Engineer: The target is an ACT domain-containing protein from Pontibacter, possibly just one domain of it, and the binder is a nanobody.

Target sequence: MQTLKIYTENKIGVLEKVTTVFTRNRVNIMTLNLRANALQELSLISVSADISQELAQKVIPQLKRIIEVADAKLKEGSKL

Starting nanobody: EVQLVESGGGLVQAGGSLRLSCVASGISGTLKYMAWYRQPPGNERDWVATIKFFRIFYADSVKGRFTVSRDNAKNTLYLQMNSLEPEDTATYYCWDKWRYIWGQGTLVTVSS

Folding the sequences together gives this model.
Amino acid sequence: MQTLKIYTENKIGVLEKVTTVFTRNRVNIMTLNLRANALQELSLISVSADISQELAQKVIPQLKRIIEVADAKLKEGSKL
Amino acid sequence: EVQLVESGGGLVQAGGSLRLSCVASGISGTLKYMAWYRQPPGNERDWVATIKFFRIFYADSVKGRFTVSRDNAKNTLYLQMNSLEPEDTATYYCWDKWRYIWGQGTLVTVSS
């Protein structure tokens, strides 16, 4: 199981854009946590899915193309 | 053709400051959506900060120490780095998210 950390603006429609990337890659999301922050700070979307590291690396560039997403990365260490 | 060139890197003692510059050439507009990334030796590039129009976002590790600014008349993006720590040692890259162009990088070494 891999966890992706997605640092993004808290704007209407961002969650839909993020989840669409996972759907497009045929990835079932196991957990999704959104920690929304004030407008001037980035929010964090944490997505856990049972996917290969190879597929996660293909998803990350797609997430980073979303205009509201500042960065996306794999969580270091796949433990808990 | 659009190019980004970083400069201002060098060797600095812990607690010191540096200002990095990223000069854009060959663009037909302004620098609207830019970011700084850094790559520590032997590691992947880490996001540092983003400037999107007039909004600026920072990674938690640099908040309060680093400041991004932009001079559109000079097509230049700046990174003011204060209170530098050895873990800030990295090659620093500017990135134009809108045009998808990376600079060549400038090395910052922070000694204790």

Where is the site?

Analyst: It runs from a helix bearing target K64 and R65, through a loop around I67, to a strand with A70 and D71, with E9 and L42 nearby. Numbering is sequential along each chain, with no antibody scheme. Every structure and binding effect here is computed rather than measured.

Engineer: The first round is K52P/R55Y/I56L in CDR2. Binder K52 and R55 form salt bridges with target E9, while I56 grazes Q40. Does it help, hurt or do nothing?

Analyst: It is predicted to hurt, and no reliable pose emerges. Losing both charges beside E9 could be why, or proline may distort the loop. The starting design remains the template, our running best.

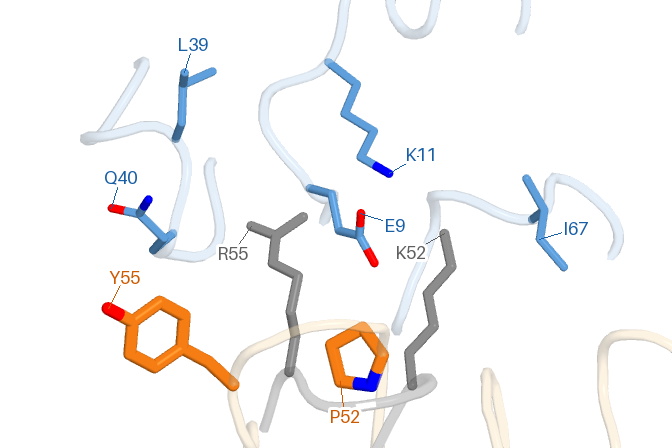
R55Y and K52P near target E9, K11 and I67, with old side chains gray, new ones orange and target residues blue. Dashes in these pictures mark polar contacts in a single prediction; a bond that most other predictions lack is treated as absent in the text.

Engineer: In F57N/Y100W, binder F57 lies against target E9, Q40, E41 and L42, and Y100 in CDR3 against R65. Stronger binder, weaker or unchanged?

Analyst: Weaker, by prediction, with an uncertain pose. Small, polar asparagine probably cannot cover the ring's patch, though Y100W may share the blame.

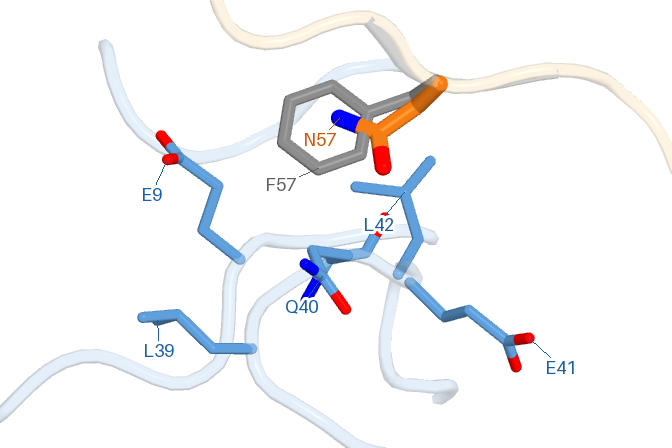
F57N overlaid on the earlier pose, by target E9, Q40, E41 and L42.

Engineer: Binder Y33 in CDR1 rests on target I67 and hydrogen-bonds to its backbone. Any penalty from Y33N?

Analyst: Yes, a predicted penalty. The new contacts are unclear, but asparagine is probably too short to do tyrosine's job in this arrangement.

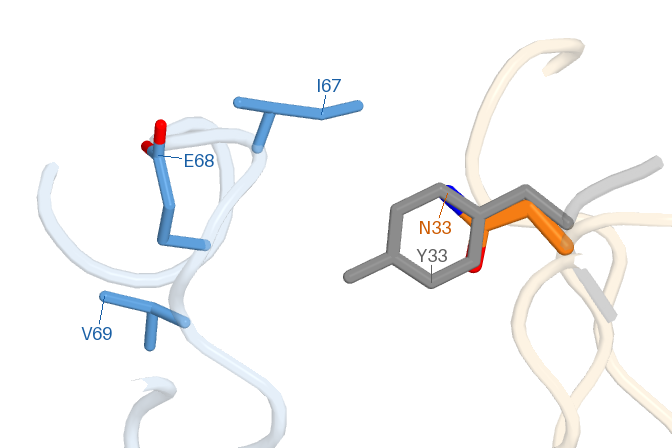
Y33N beside target I67, E68 and V69.

Engineer: Is K52R/K97M likely to hurt? Binder K52 pairs with target E9, and K97 in CDR3 hydrogen-bonds to the backbone of K64, I66 and V69.

Analyst: Yes, it is expected to hurt, and the pose is unresolved. Lysine's ammonium group can donate hydrogen bonds to several backbone carbonyls and methionine's side chain cannot, a plausible cause that isn't separated from K52R.

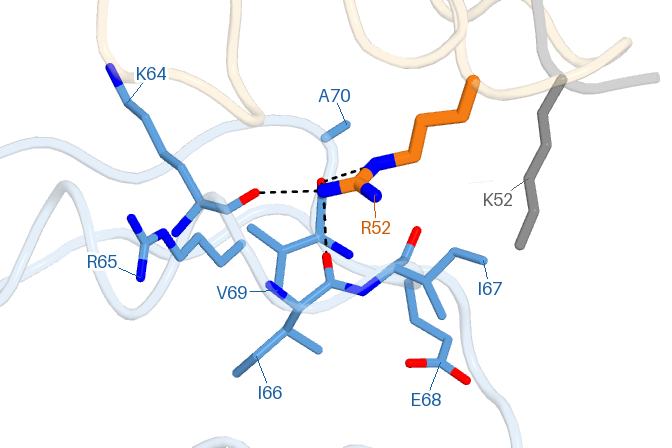
K52R near the target stretch from K64 to A70.

Engineer: Binder W98 in CDR3 leans on target I67. Should I expect a boost from W98D?

Analyst: No, expect a decline. There is no dependable pose, but a small charged group seems a poor substitute for a ring against isoleucine.

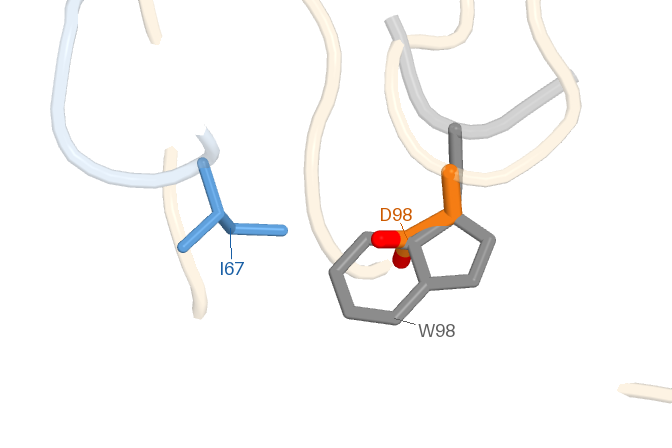
W98D beside target I67.

Engineer: Is F57L expected to increase affinity? It replaces only the binder ring covering target E9 and Q40 through L42.

Analyst: No, a decrease is expected, with the placement uncertain. Leucine is still hydrophobic, so the ring's breadth probably matters.

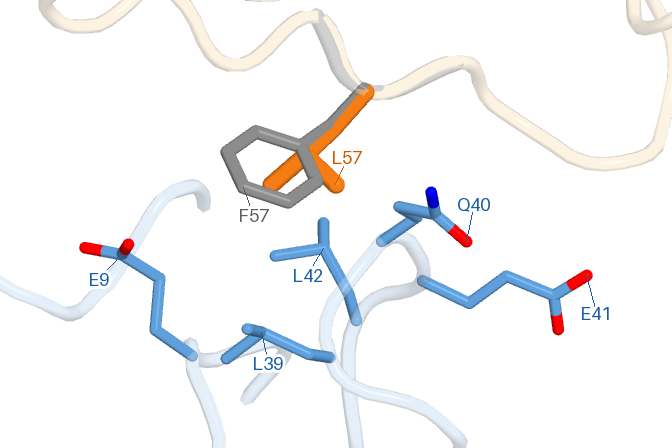
F57L overlaid on the earlier pose, by target E9 and L39 through L42.

Engineer: Rate Y33N/R55K/K97N. Binder Y33 holds target I67, R55 pairs with E9, and K97 bonds to the backbone of K64, I66 and V69.

Analyst: It helps greatly in the prediction and becomes the template. The pose shifts: binder N33 grazes target K64 and R65, N97 lies against K64, and K55 keeps the E9 salt bridge. Binder K52 leaves E9 and takes over K97's backbone bonds. Binder Y37 trades its hydrogen bond to target A70 for one to K64, while T50 picks up the A70 backbone.

Y33N alone is unfavorable, so the gain seems to depend on the new arrangement, and no single substitution can be credited.

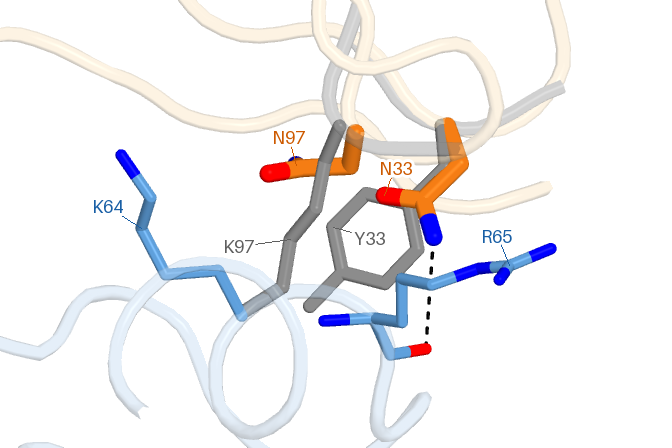
K97N and Y33N near target K64 and R65, with the old binder overlaid on the new pose.

Engineer: How would you classify K52R/Y100D? Binder K52 now grips that target backbone, and Y100 touches P61 and hydrogen-bonds to R65.

Analyst: As a far weaker predicted binder, with no trustworthy pose. Arginine keeps the charge, but its broad, flat tip may not fit where lysine's does. Losing the tyrosine may also count.

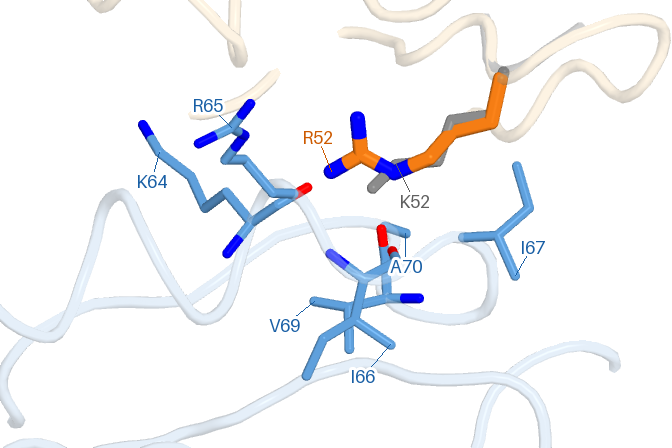
K52R overlaid on the earlier pose, by target K64, I66 and V69.

Engineer: Any cost to K52W/F53M/Y100D? Binder K52 bonds to the target backbone, F53 sits on I67, and Y100 meets P61 and R65.

Analyst: Yes, a large computed cost, and the pose is undetermined. Tryptophan probably cannot reproduce lysine's bonds, and the rings at 53 and 100 go too.

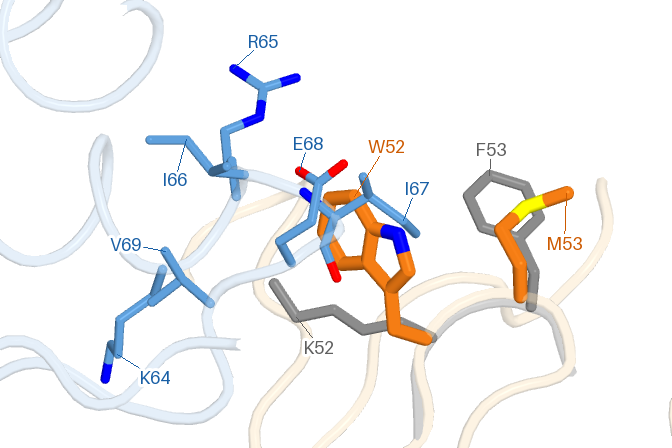
K52W and F53M overlaid on the earlier pose, by target K64 through V69.

Engineer: Would N97W/W98Y/Y100R harm the interaction? These CDR3 residues line the target helix: N97 at K64, W98 at R65, and Y100 at P61 and R65.

Analyst: Yes, severe harm is predicted. No clear pose results, but the new arginine may repel target R65, and tryptophan at 97 may crowd the helix.

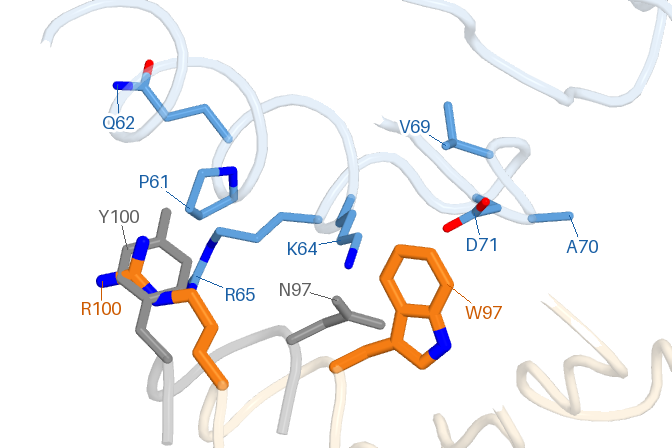
N97W and Y100R near target P61, Q62, K64 and R65.

Engineer: Should G29A/I56V boost binding? Binder G29 in CDR1 has no stable target contact, and I56 only brushes target E41.

Analyst: Yes, a boost is predicted, and this becomes the template. A29 still makes no lasting contact and V56 still brushes E41, so the contacts don't explain it.

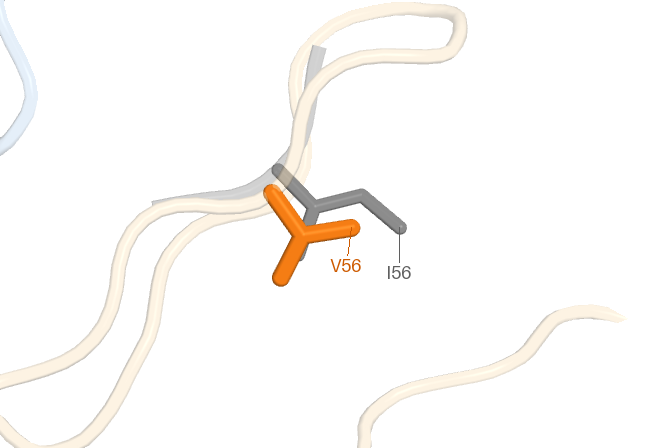
I56V, with no target residue close enough to draw.

Engineer: Is higher affinity expected from K52W/F57M? Binder K52 holds the backbone around target I67, and F57 covers E9, E41, L42 and A70.

Analyst: No, a steep decrease is expected, without a settled pose. Giving up both the backbone bonds and the aromatic cover is the likely reason.

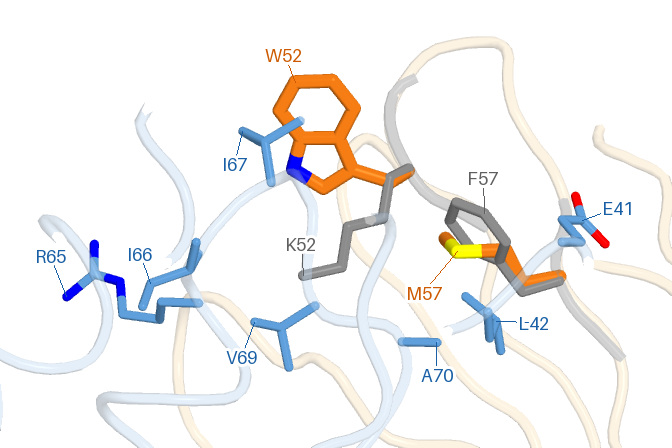
K52W and F57M overlaid on the earlier pose, by target E41, L42, I67 and A70.

Engineer: How does K52Y/Y100Q rate? Binder K52 makes those same backbone bonds, and Y100 rests on target P61 and R65.

Analyst: It hurts modelled binding badly, leaving the contacts unknown. Tyrosine is bulky and neutral, probably a poor match for a cluster of carbonyls, although Y100Q may contribute.

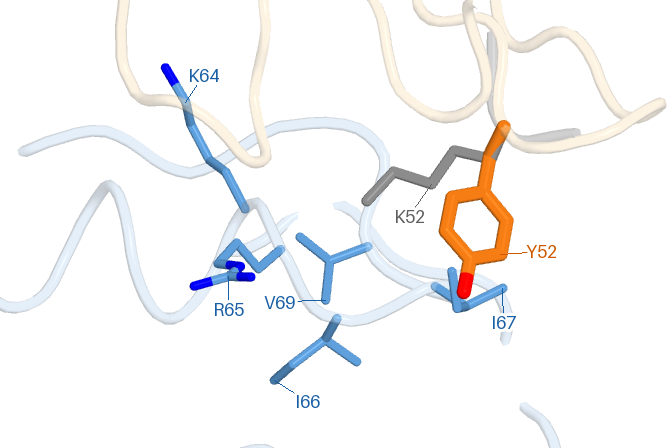
K52Y overlaid on the earlier pose, by target K64, I66, I67 and V69.

Engineer: Stronger, weaker or unchanged with K52R/F53R? Both binder residues touch target I67, and K52 bonds to the surrounding backbone.

Analyst: Much weaker, as computed, with no convincing pose. Adjacent arginines may be unwelcome near target K64 and R65, and I67 loses a hydrophobic partner.

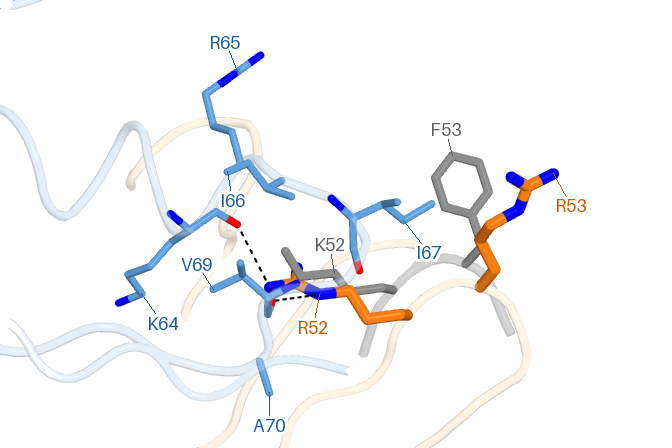
K52R and F53R near target K64, R65 and I67.

Engineer: Binder K32 in CDR1 makes no persistent target contact. Any penalty from K32D?

Analyst: None; it's a predicted bonus, and D32 joins the template. It makes no stable contact either, but binder W98 now reaches target I67. The charge reversal may suit the positive K64 and R65 from a distance.

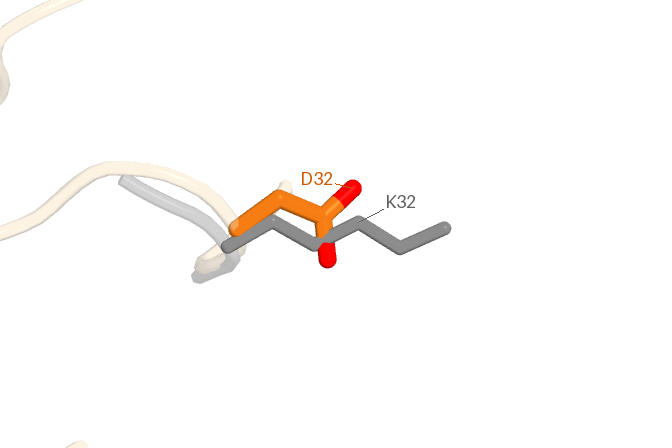
K32D, with no target residue near enough to show.

Engineer: Is T30S likely to hurt? Binder T30, also in CDR1, has no regular partner on the target.

Analyst: No, predicted binding stays about the same, and the template keeps T30. Serine finds no partner either, so the lost methyl group seems unimportant.

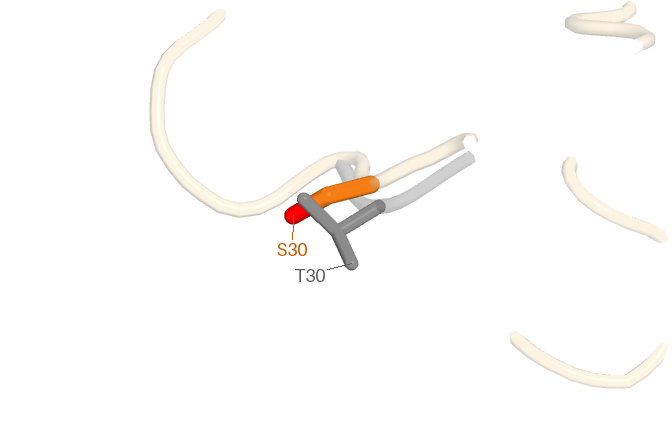
T30S, with no target residue within drawing range.

Engineer: Should I expect a gain from D32N/F53G/W98D? Binder D32 has no stable contact, F53 sits on target I67, and W98 spans R65 and I67.

Analyst: No, expect a decline. Binder D98 forms a salt bridge with target R65, but N32 and G53 make no lasting contact, and N33 loses a hydrogen bond to the R65 backbone. Taking both rings off I67 probably outweighs the new charge pair.

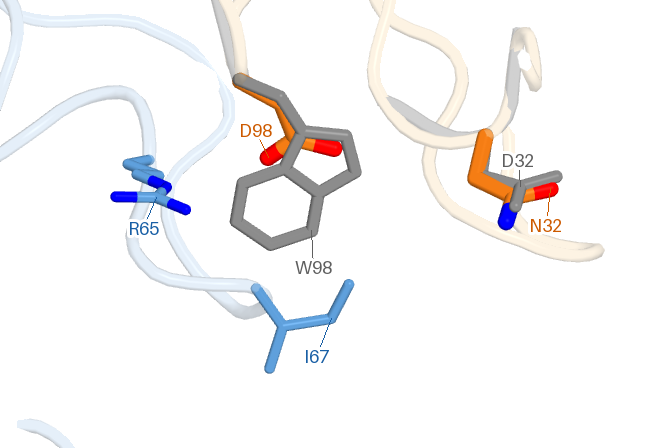
W98D and D32N, with target R65 and I67.

Engineer: Is K52Y/W95Q expected to raise affinity? Binder K52 grips the target backbone, and W95 in CDR3 lies against K64.

Analyst: No, a large drop is expected, and the binder can't be placed reliably. That again suggests a need for lysine at 52, though losing W95 could matter too.

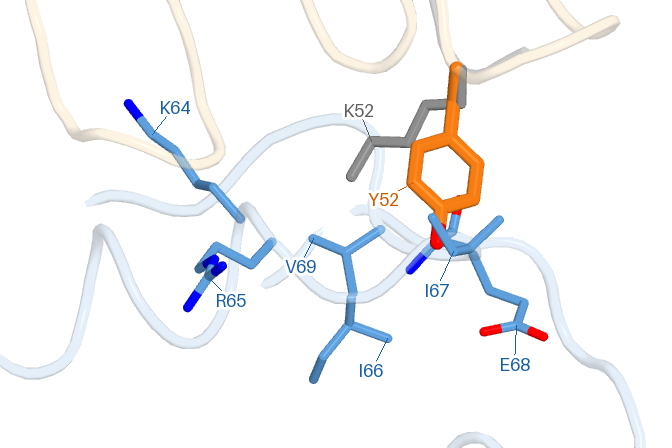
K52Y overlaid on the earlier pose, by target K64 through V69.

Engineer: Rate D32N/W98D/Y100E. Binder D32 lacks a steady partner, W98 touches target R65 and I67, and Y100 touches P61 and R65.

Analyst: About neutral in the prediction, so the template stands. Binder E100 keeps contact with target P61 and forms a salt bridge with R65, which D98 only grazes. Binder N33 moves its backbone bond from R65 to K64, N97 bonds to the P61 backbone and K55 reaches I67, while T50 loses its packing against A70, and F57 against E41.

The gains may offset the losses. Since D32N/W98D fares worse alongside F53G, F53 probably matters, though E100 may simply compensate here.

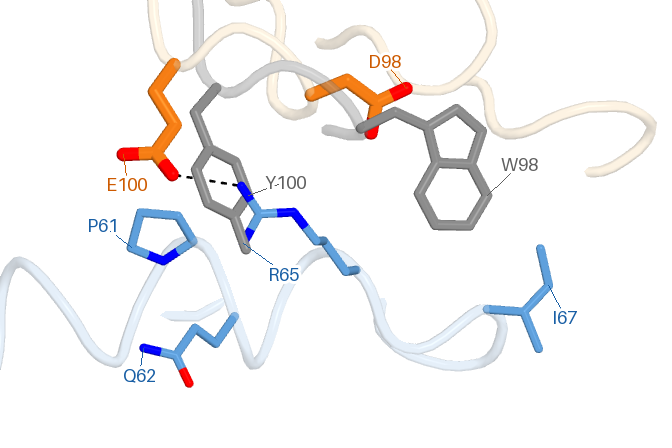
Y100E and W98D near target P61, R65 and I67.

Engineer: Which design is best overall?

Analyst: The one carrying G29A/K32D/Y33N/R55K/I56V/K97N. It is predicted to bind far better than the start, with moderate confidence in its interface.

Final nanobody: EVQLVESGGGLVQAGGSLRLSCVASGISATLDNMAWYRQPPGNERDWVATIKFFKVFYADSVKGRFTVSRDNAKNTLYLQMNSLEPEDTATYYCWDNWRYIWGQGTLVTVSS

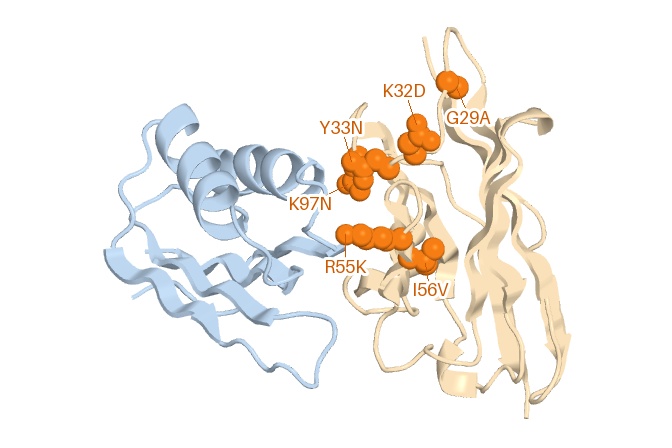
The final complex, with the target pale blue, the binder pale orange and side chains that differ from the start as orange spheres.

Engineer: What does this target want from a binder?

Analyst: The predictions favor a lysine bonding to the backbone of target K64, I66 and V69, supplied here by binder K52. Every variant replacing it fares worse, although none changes it alone.

Around it they favor aromatic side chains: binder F53 on target I67, F57 over E9, E41, L42 and A70, and W95 on K64. Framework Y37 and W47 meet target D71 but are untested. Polar support comes from binder K55 at target E9, T50 at A70, and small asparagines at 33 and 97, which are favored in combination with K55.

Binder W98 and Y100 cover target R65, though a variant with acids at both does about as well. Aspartate is preferred to lysine at binder position 32, even without direct contact. The predictions argue against adding positive charge near target K64 and R65, putting bulk at binder position 52, shrinking F57, or stripping both rings from target I67.